Biochemist: The target is YhcF, a GntR-family DNA-binding transcriptional regulator from Brevibacterium, or possibly one domain of it: MGEYDHLRLIDGAGAAMPPYEQIRRGIIDAVATGELLAGDRLPAIRAHATDQGLAVNTVARAYRELEEAGIVTTRRGAGTRISEGIDPADLPTASGLDPAVETYAAEVVATARERGLPLDQLVVAVRDAVAG

The starting design is a 71-residue minibinder: SFVEEIFEEFAREMRGAKSLEELRRDIAMDTRIARRILEREGIEGIEELMREFARLAEEILRELEEALAAQ

A model of the two together, with the target as the first chain:
């Protein structure tokens, strides 16, 4: 089962981003890596907040922004799920990133696509190298 | 009680699943999260509570099976 913890992000980024943005980025990254698949349910907002020691409104805001971006869909009374037909290539970049980092990342992705490398694995490999 | 409220919230969202496959994935995730919450909060009798959670999840599975059969 994929993890929904926003704290899986690079340590420096975690300290520099508001908690709701960390949650939003963590979910986007989980979709990009294949840890969350189309149709997978996110935890209930209160359960997520309690599990992570966050305010309910913080988690609610993150889920709302994901829905506005089309990444998740909320079923009335039945939770929030990753949208059907989600394409990792169409995922939004998290606001607050250094533009130079965004530019470099775009070059890396383009190169990986030319070489036929699986992008979901590339993200995991980079994350692990940074932690290492 | 806190535990009752949390379990009710899990149950409410589990009942939103549209297929047994969705529900089983939801249950697996919710079971892990429920256990972590109980551990984090220092709740006594966690194993008994998790057996209660499992019985609730089984009830919800049966409800969905019956609903799908009625379609």
């Amino acid at each position: 089962m994929g993890e929904y913890d926003h704290l899986r992000l690079i340590d420096g980024a975690g300290a520099a981003m508001p908690p709701y943005e960390q949650i939003r980025r963590g979910i986007i990254d989980a979709v990009a890596t294949g840890e969350l698949l189309a149709g997978d349910r996110l935890p209930a907002i209160r359960a997520h907040a309690t599990d992570q020691g966050l305010a309910v409104n913080t988690v609610a805001r993150a889920y709302r922004e994901l829905e506005e971006a089309g990444i998740v869909t909320t079923r009335r009374g039945a939770g929030t799920r990753i949208s059907e037909g989600i394409d990792p290539a169409d995922l939004p970049t998290a606001s607050g990133l250094d533009p130079a980092v965004e530019t470099y990342a775009a070059e890396v992705v383009a190169t990986a696509r030319e070489r036929g490398l699986p992008l979901d694995q590339l993200v995991v490999a980079v994350r692990d190298a940074v932690a290492g | 009680s806190f535990v009752e409220e949390i379990f009710e919230e899990f149950a409410r969202e589990m009942r939103g699943a549209k297929s047994l496959e969705e529900l089983r994935r939801d249950i697996a995730m919710d079971t892990r999260i429920a256990r972590r919450i109980l551990e984090r909060e220092g709740i006594e009798g966690i194993e008994e509570l998790m057996r209660e959670f499992a019985r609730l999840a089984e009830e919800i599975l049966r409800e969905l099976e019956e609903a799908l059969a009625a379609q």

Where does it sit?

Structural biologist: The structures and binding outcomes here all come from a prediction model, not from measurement. The binder's first two helices lie against the target's loop around D40 to A44, the following helix through D51, and strand residues R75 and R81.

Biochemist: Take the first round. What impact does R25M have on binding strength?

Structural biologist: Predicted binding strength falls sharply. Binder R25, on helix 2, forms a salt bridge with target D40. Neutral methionine cannot, and the binder is no longer placed reliably.

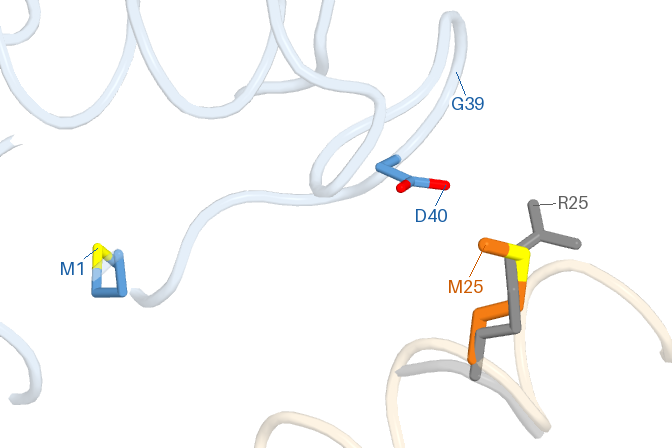
R25M, with the old side chain gray, the new one orange, and target M1, G39 and D40 blue. Dashes in these pictures mark polar contacts in a single prediction; the text goes by what most predictions agree on, which may be fewer bonds.

Biochemist: What's the verdict on R40H?

Structural biologist: Unfavorable: much weaker predicted binding. Binder R40, on helix 2, only grazes target T50 through G53, yet histidine leaves the complex uncertain. Such light contacts don't explain the loss.

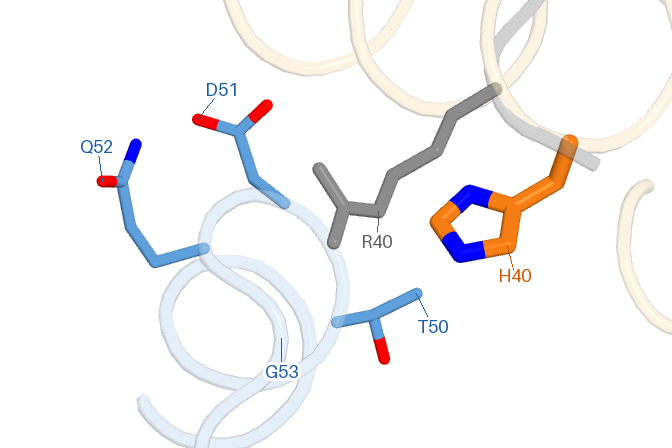
R40H laid onto the earlier pose, beside target T50 through G53.

Biochemist: Does R25H make a better binder?

Structural biologist: No, a far worse one in the prediction, with no dependable placement. Histidine is shorter than arginine and mostly uncharged, so it probably cannot maintain the bridge to target D40.

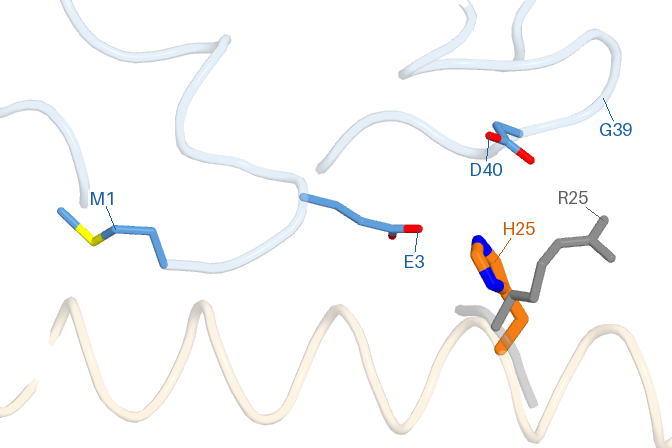
R25H near target M1, E3, G39 and D40.

Biochemist: Would binding suffer with M29R?

Structural biologist: Yes, it is predicted to suffer badly. Binder M29, on helix 2, rests against target R41, L42 and P43. Arginine yields no convincing complex, plausibly because it brings charge into a snug contact beside another arginine.

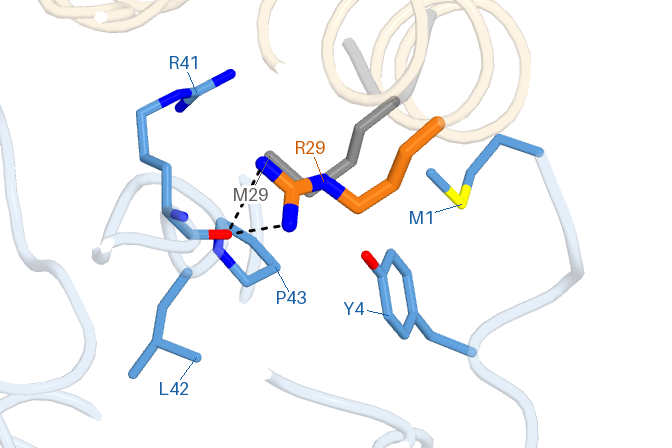
M29R with target Y4, R41, L42 and P43.

Biochemist: Is R32F likely to make the binder stickier?

Structural biologist: No, it is predicted to be far less sticky. Binder R32, on helix 2, merely brushes target M1 and G2, which doesn't account for the docking becoming doubtful with phenylalanine.

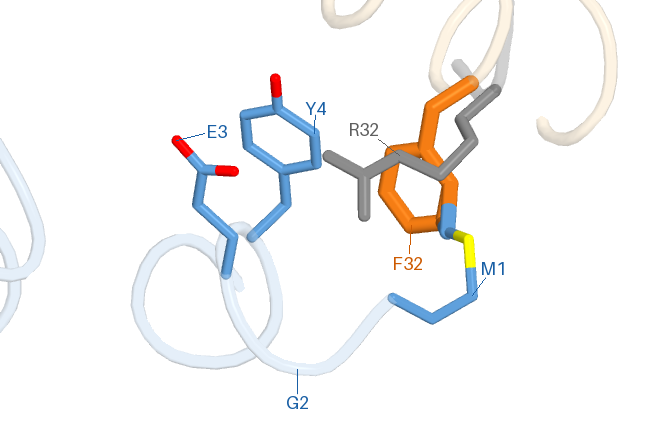
R32F beside target M1 through Y4.

Biochemist: How does E13L affect binding strength?

Structural biologist: Predicted strength is about the same, so the change isn't kept. Binder E13, on helix 1, lies against target R41 and A44 and forms a salt bridge with that arginine. Leucine loses the bridge, keeps the packing and adds target A78, which may compensate.

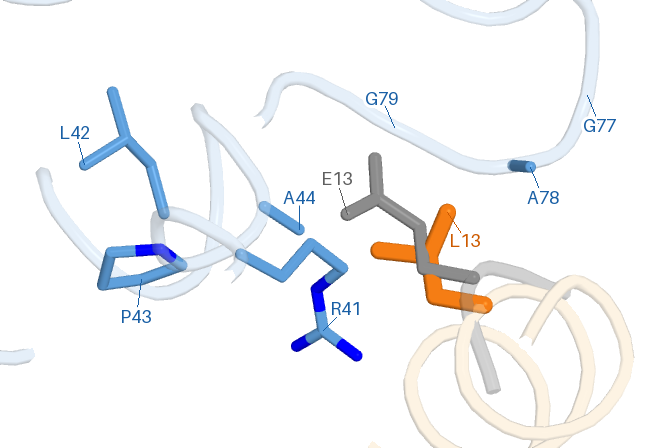
E13L with target R41, A44 and A78.

Biochemist: And the verdict on E13V?

Structural biologist: Unfavorable: far weaker computed binding, with no settled position. Valine also gives up the bridge to target R41, but may be too short to make up for it by packing. It also suits helices less well.

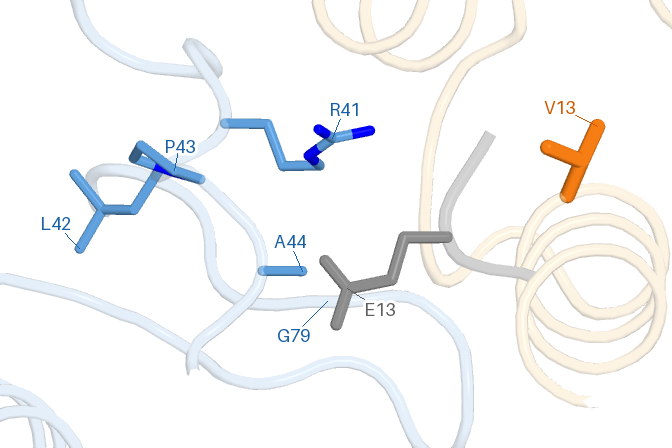
E13V laid onto the earlier pose, near target R41, A44 and G79.

Biochemist: Does E9N improve the binder?

Structural biologist: No, it is predicted to be much worse. Binder E9, on helix 1, leans on target R46, and with asparagine the arrangement becomes unreliable. Reach and negative charge may both help beside that arginine.

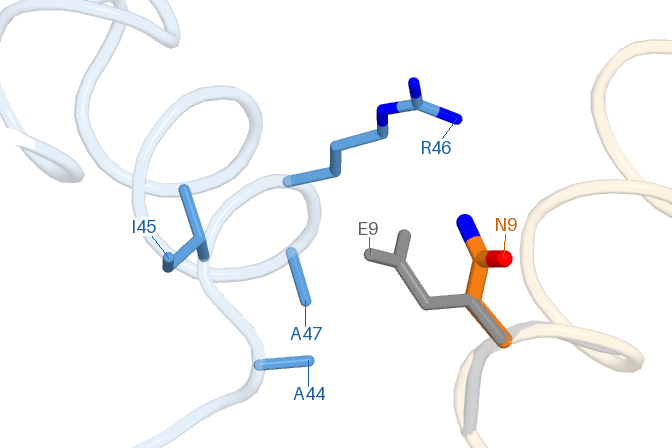
E9N laid onto the earlier pose, by target A44 through A47.

Biochemist: If A17D were made, would binding suffer?

Structural biologist: Yes, modelled binding suffers greatly. Binder A17, in the loop after helix 1, sits at the fringe of target R75 and R81. Aspartate might seem to suit them, yet no clear binding mode emerges. The contacts don't say why.

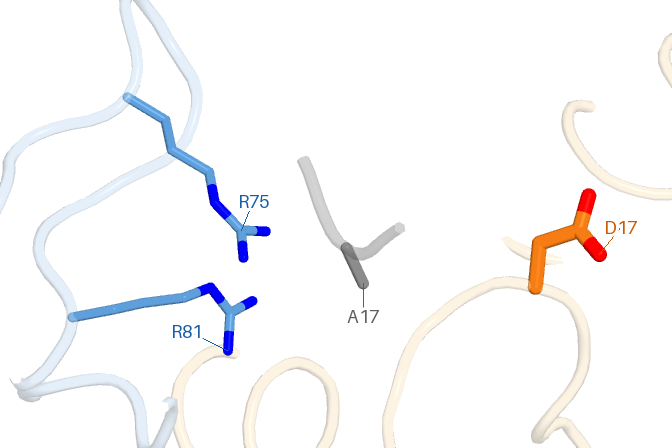
A17D laid onto the earlier pose, near target R75 and R81.

Biochemist: Is A70S likely to make it stickier?

Structural biologist: No, binding is expected to be about unchanged. Neither alanine nor serine at this spot on binder helix 3 makes lasting contact with the target. The starting design remains the running best.

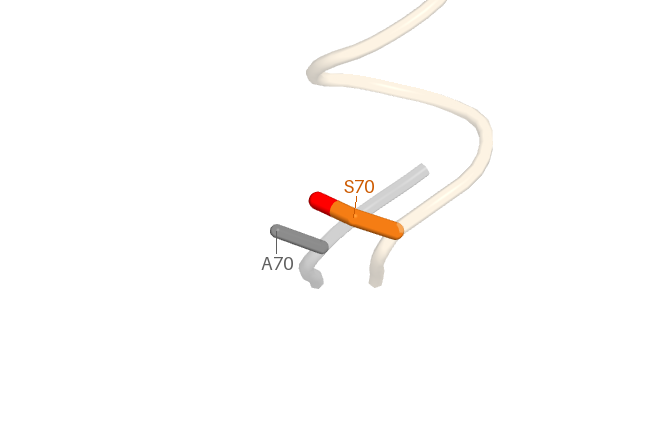
A70S, with no target residue close enough to draw.

Biochemist: What is the impact of G16K?

Structural biologist: Predicted binding strength drops steeply. Binder G16 ends helix 1, and its backbone hydrogen-bonds to target R75. Lysine leaves the placement in doubt, perhaps by altering that backbone or repelling the arginine.

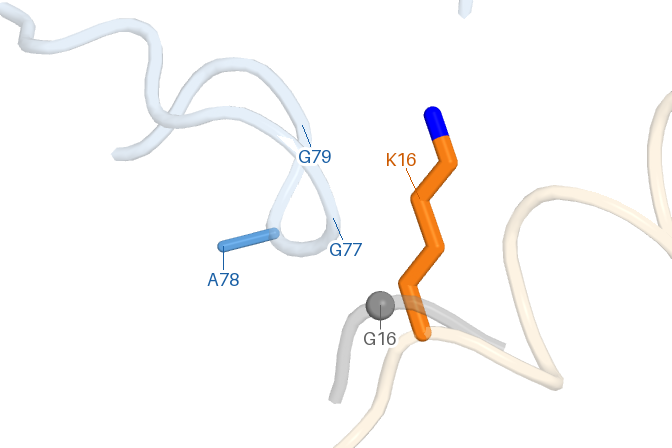
G16K beside target G77, A78 and G79.

Biochemist: What's the binding verdict on R25F?

Structural biologist: Unfavorable: much weaker predicted binding, and no trustworthy complex. Phenylalanine, like methionine and histidine, lacks arginine's firm positive charge, which suggests that pairing with target D40 matters more than bulk.

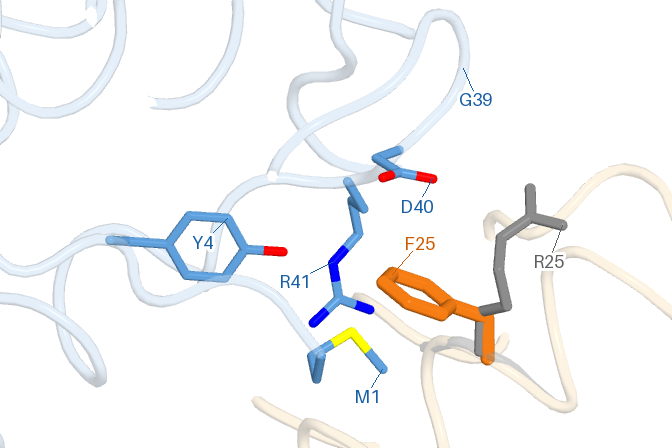
R25F laid onto the earlier pose, with target G39, D40 and R41.

Biochemist: Does E22Q make this a better binder?

Structural biologist: Yes, it is predicted to, and it becomes part of the running best. Binder E22, on helix 2, forms salt bridges with target R75 and R81. Glutamine instead rests against R81 and hydrogen-bonds to the backbone of target G39. Its amide can donate a hydrogen bond where glutamate cannot, which may explain the gain. Elsewhere, binder E13 picks up target G79, and binder K18 stops pressing against target R75.

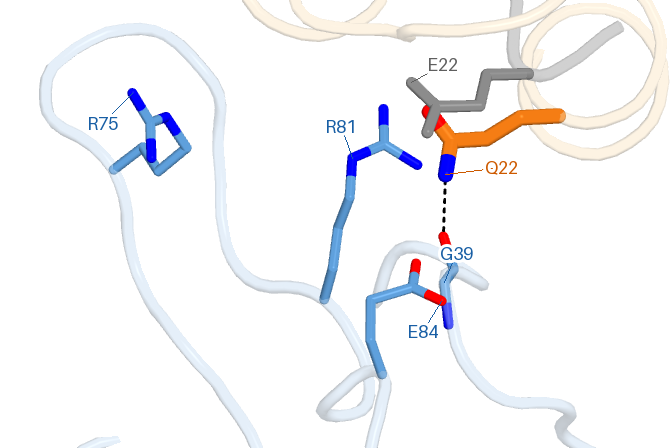
E22Q with target G39, R75, R81 and E84.

Biochemist: On that background, would binding suffer with E13Y?

Structural biologist: Yes, severely, in the prediction, and the binder finds no assured position. Tyrosine removes the bridge to target R41, and its ring may be too large for the space by target A44 and G79.

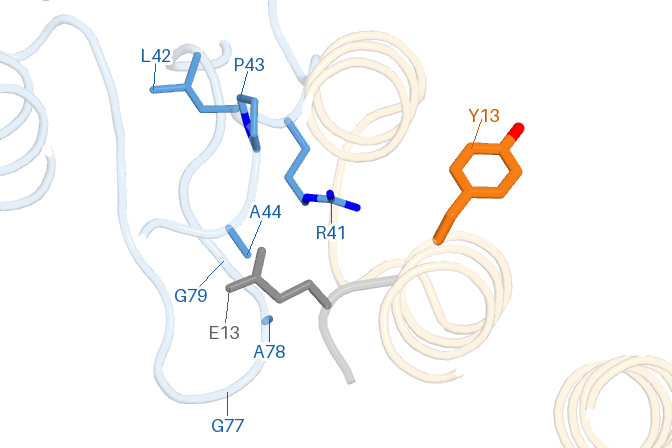
E13Y laid onto the earlier pose, near target R41, A44 and G79.

Biochemist: Is E13K likely to be stickier?

Structural biologist: No, it is modelled as far less sticky, with uncertain docking. Lysine presumably turns the attraction to target R41 into repulsion.

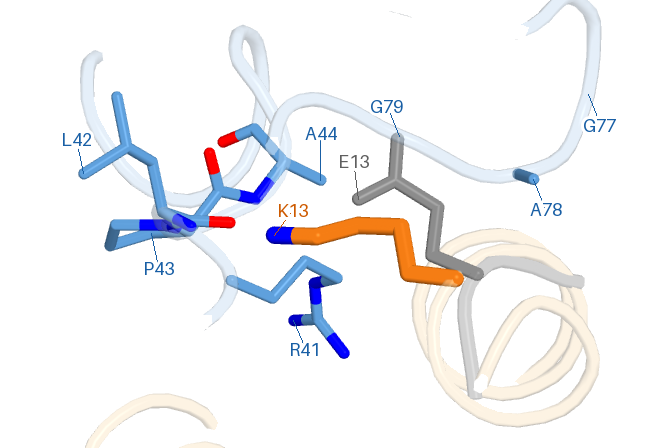
E13K laid onto the earlier pose, by target R41, A44 and G79.

Biochemist: What does E13D do to binding strength?

Structural biologist: Predicted strength decreases, though less drastically. Aspartate keeps the contact and bridge with target R41 but loses target A44 and G79. Charge alone seems insufficient without glutamate's extra length.

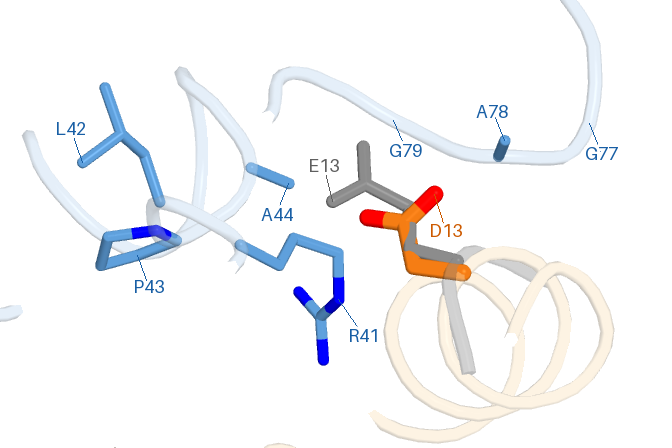
E13D with target R41, A44 and G79.

Biochemist: What's the verdict on M29Q?

Structural biologist: Unfavorable: far weaker computed binding. Glutamine touches target Y4 and hydrogen-bonds to the backbone of target R41, but loses methionine's packing across R41, L42 and P43. Together with M29R, this suggests the position needs a nonpolar side chain.

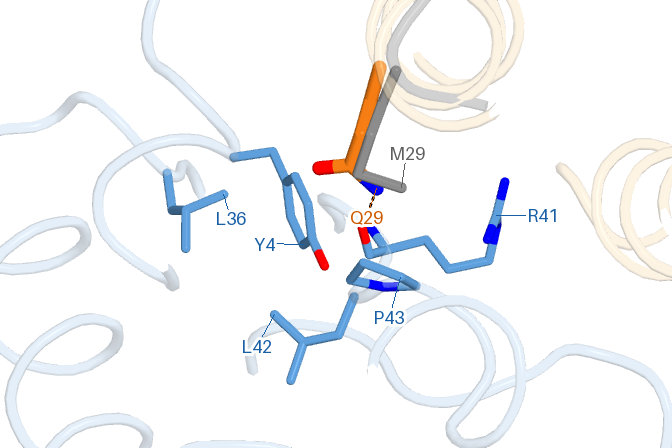
M29Q with target Y4, R41, L42 and P43.

Biochemist: Does R32Y give a better binder?

Structural biologist: No, a much worse one is predicted, without a reliable fit. In the running best, binder R32 only skims target E3. Both aromatic replacements fare badly, so its charge may matter, but the contacts leave that open.

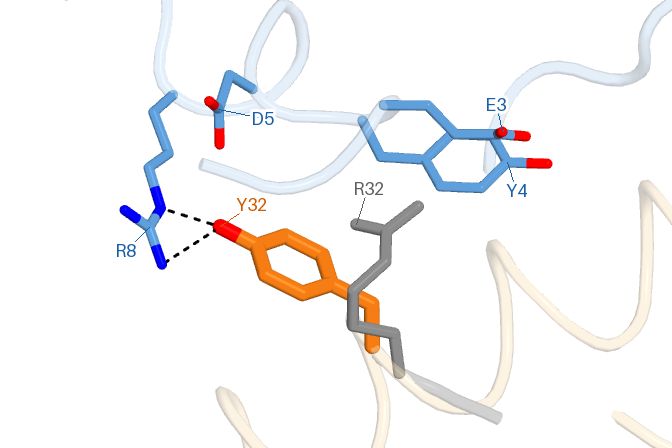
R32Y near target E3, Y4, D5 and R8.

Biochemist: If F10M were made, would binding suffer?

Structural biologist: No, predicted binding actually improves, and the change is kept. Binder F10, on helix 1, sits against target A47, whereas methionine hardly reaches it. A flexible side chain might let the helices settle better, but the contacts don't explain the gain.

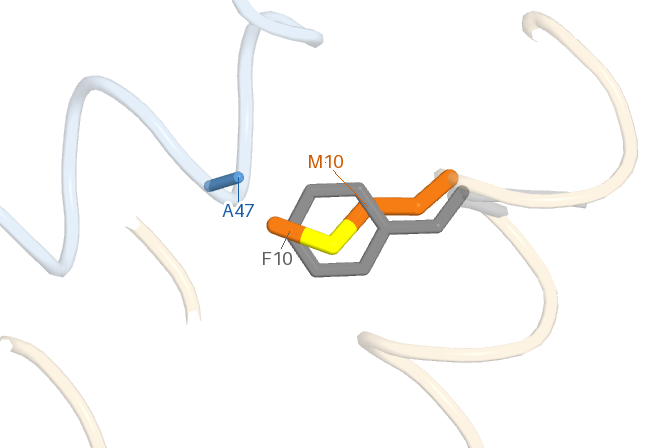
F10M beside target A47.

Biochemist: Which design is best overall?

Structural biologist: The one carrying E22Q/F10M: SFVEEIFEEMAREMRGAKSLEQLRRDIAMDTRIARRILEREGIEGIEELMREFARLAEEILRELEEALAAQ

It is predicted to bind far better than the start, with a confidently modelled interface.

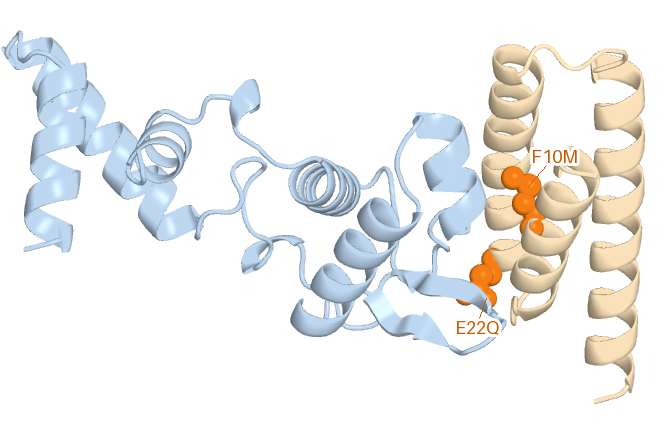
The final complex, target pale blue and binder pale orange, with the E22Q/F10M side chains as orange spheres.

Biochemist: So what does this target want from a binder?

Structural biologist: The predictions favor a helix 2 that matches the target's charges: binder R25 with target D40, binder D26 with target R41 and R81, binder D30 with target R41, and binder R36 with target D51. Alongside these, the binder's nonpolar M29, I33 and I37 cover the target's surface around P43, A47 and T50. At binder position 22, glutamine reaching the target's G39 backbone is preferred to glutamate.

On helix 1, they favor methionine over phenylalanine at 10, and glutamate at 13 for both charge and packing, with leucine about equal. They disfavor short, aromatic or positive side chains at 13, polar ones at 29, and losing the charge at 25. They also argue for keeping binder E9, G16, A17, R32 and R40, since even a lightly touching residue can be costly to replace.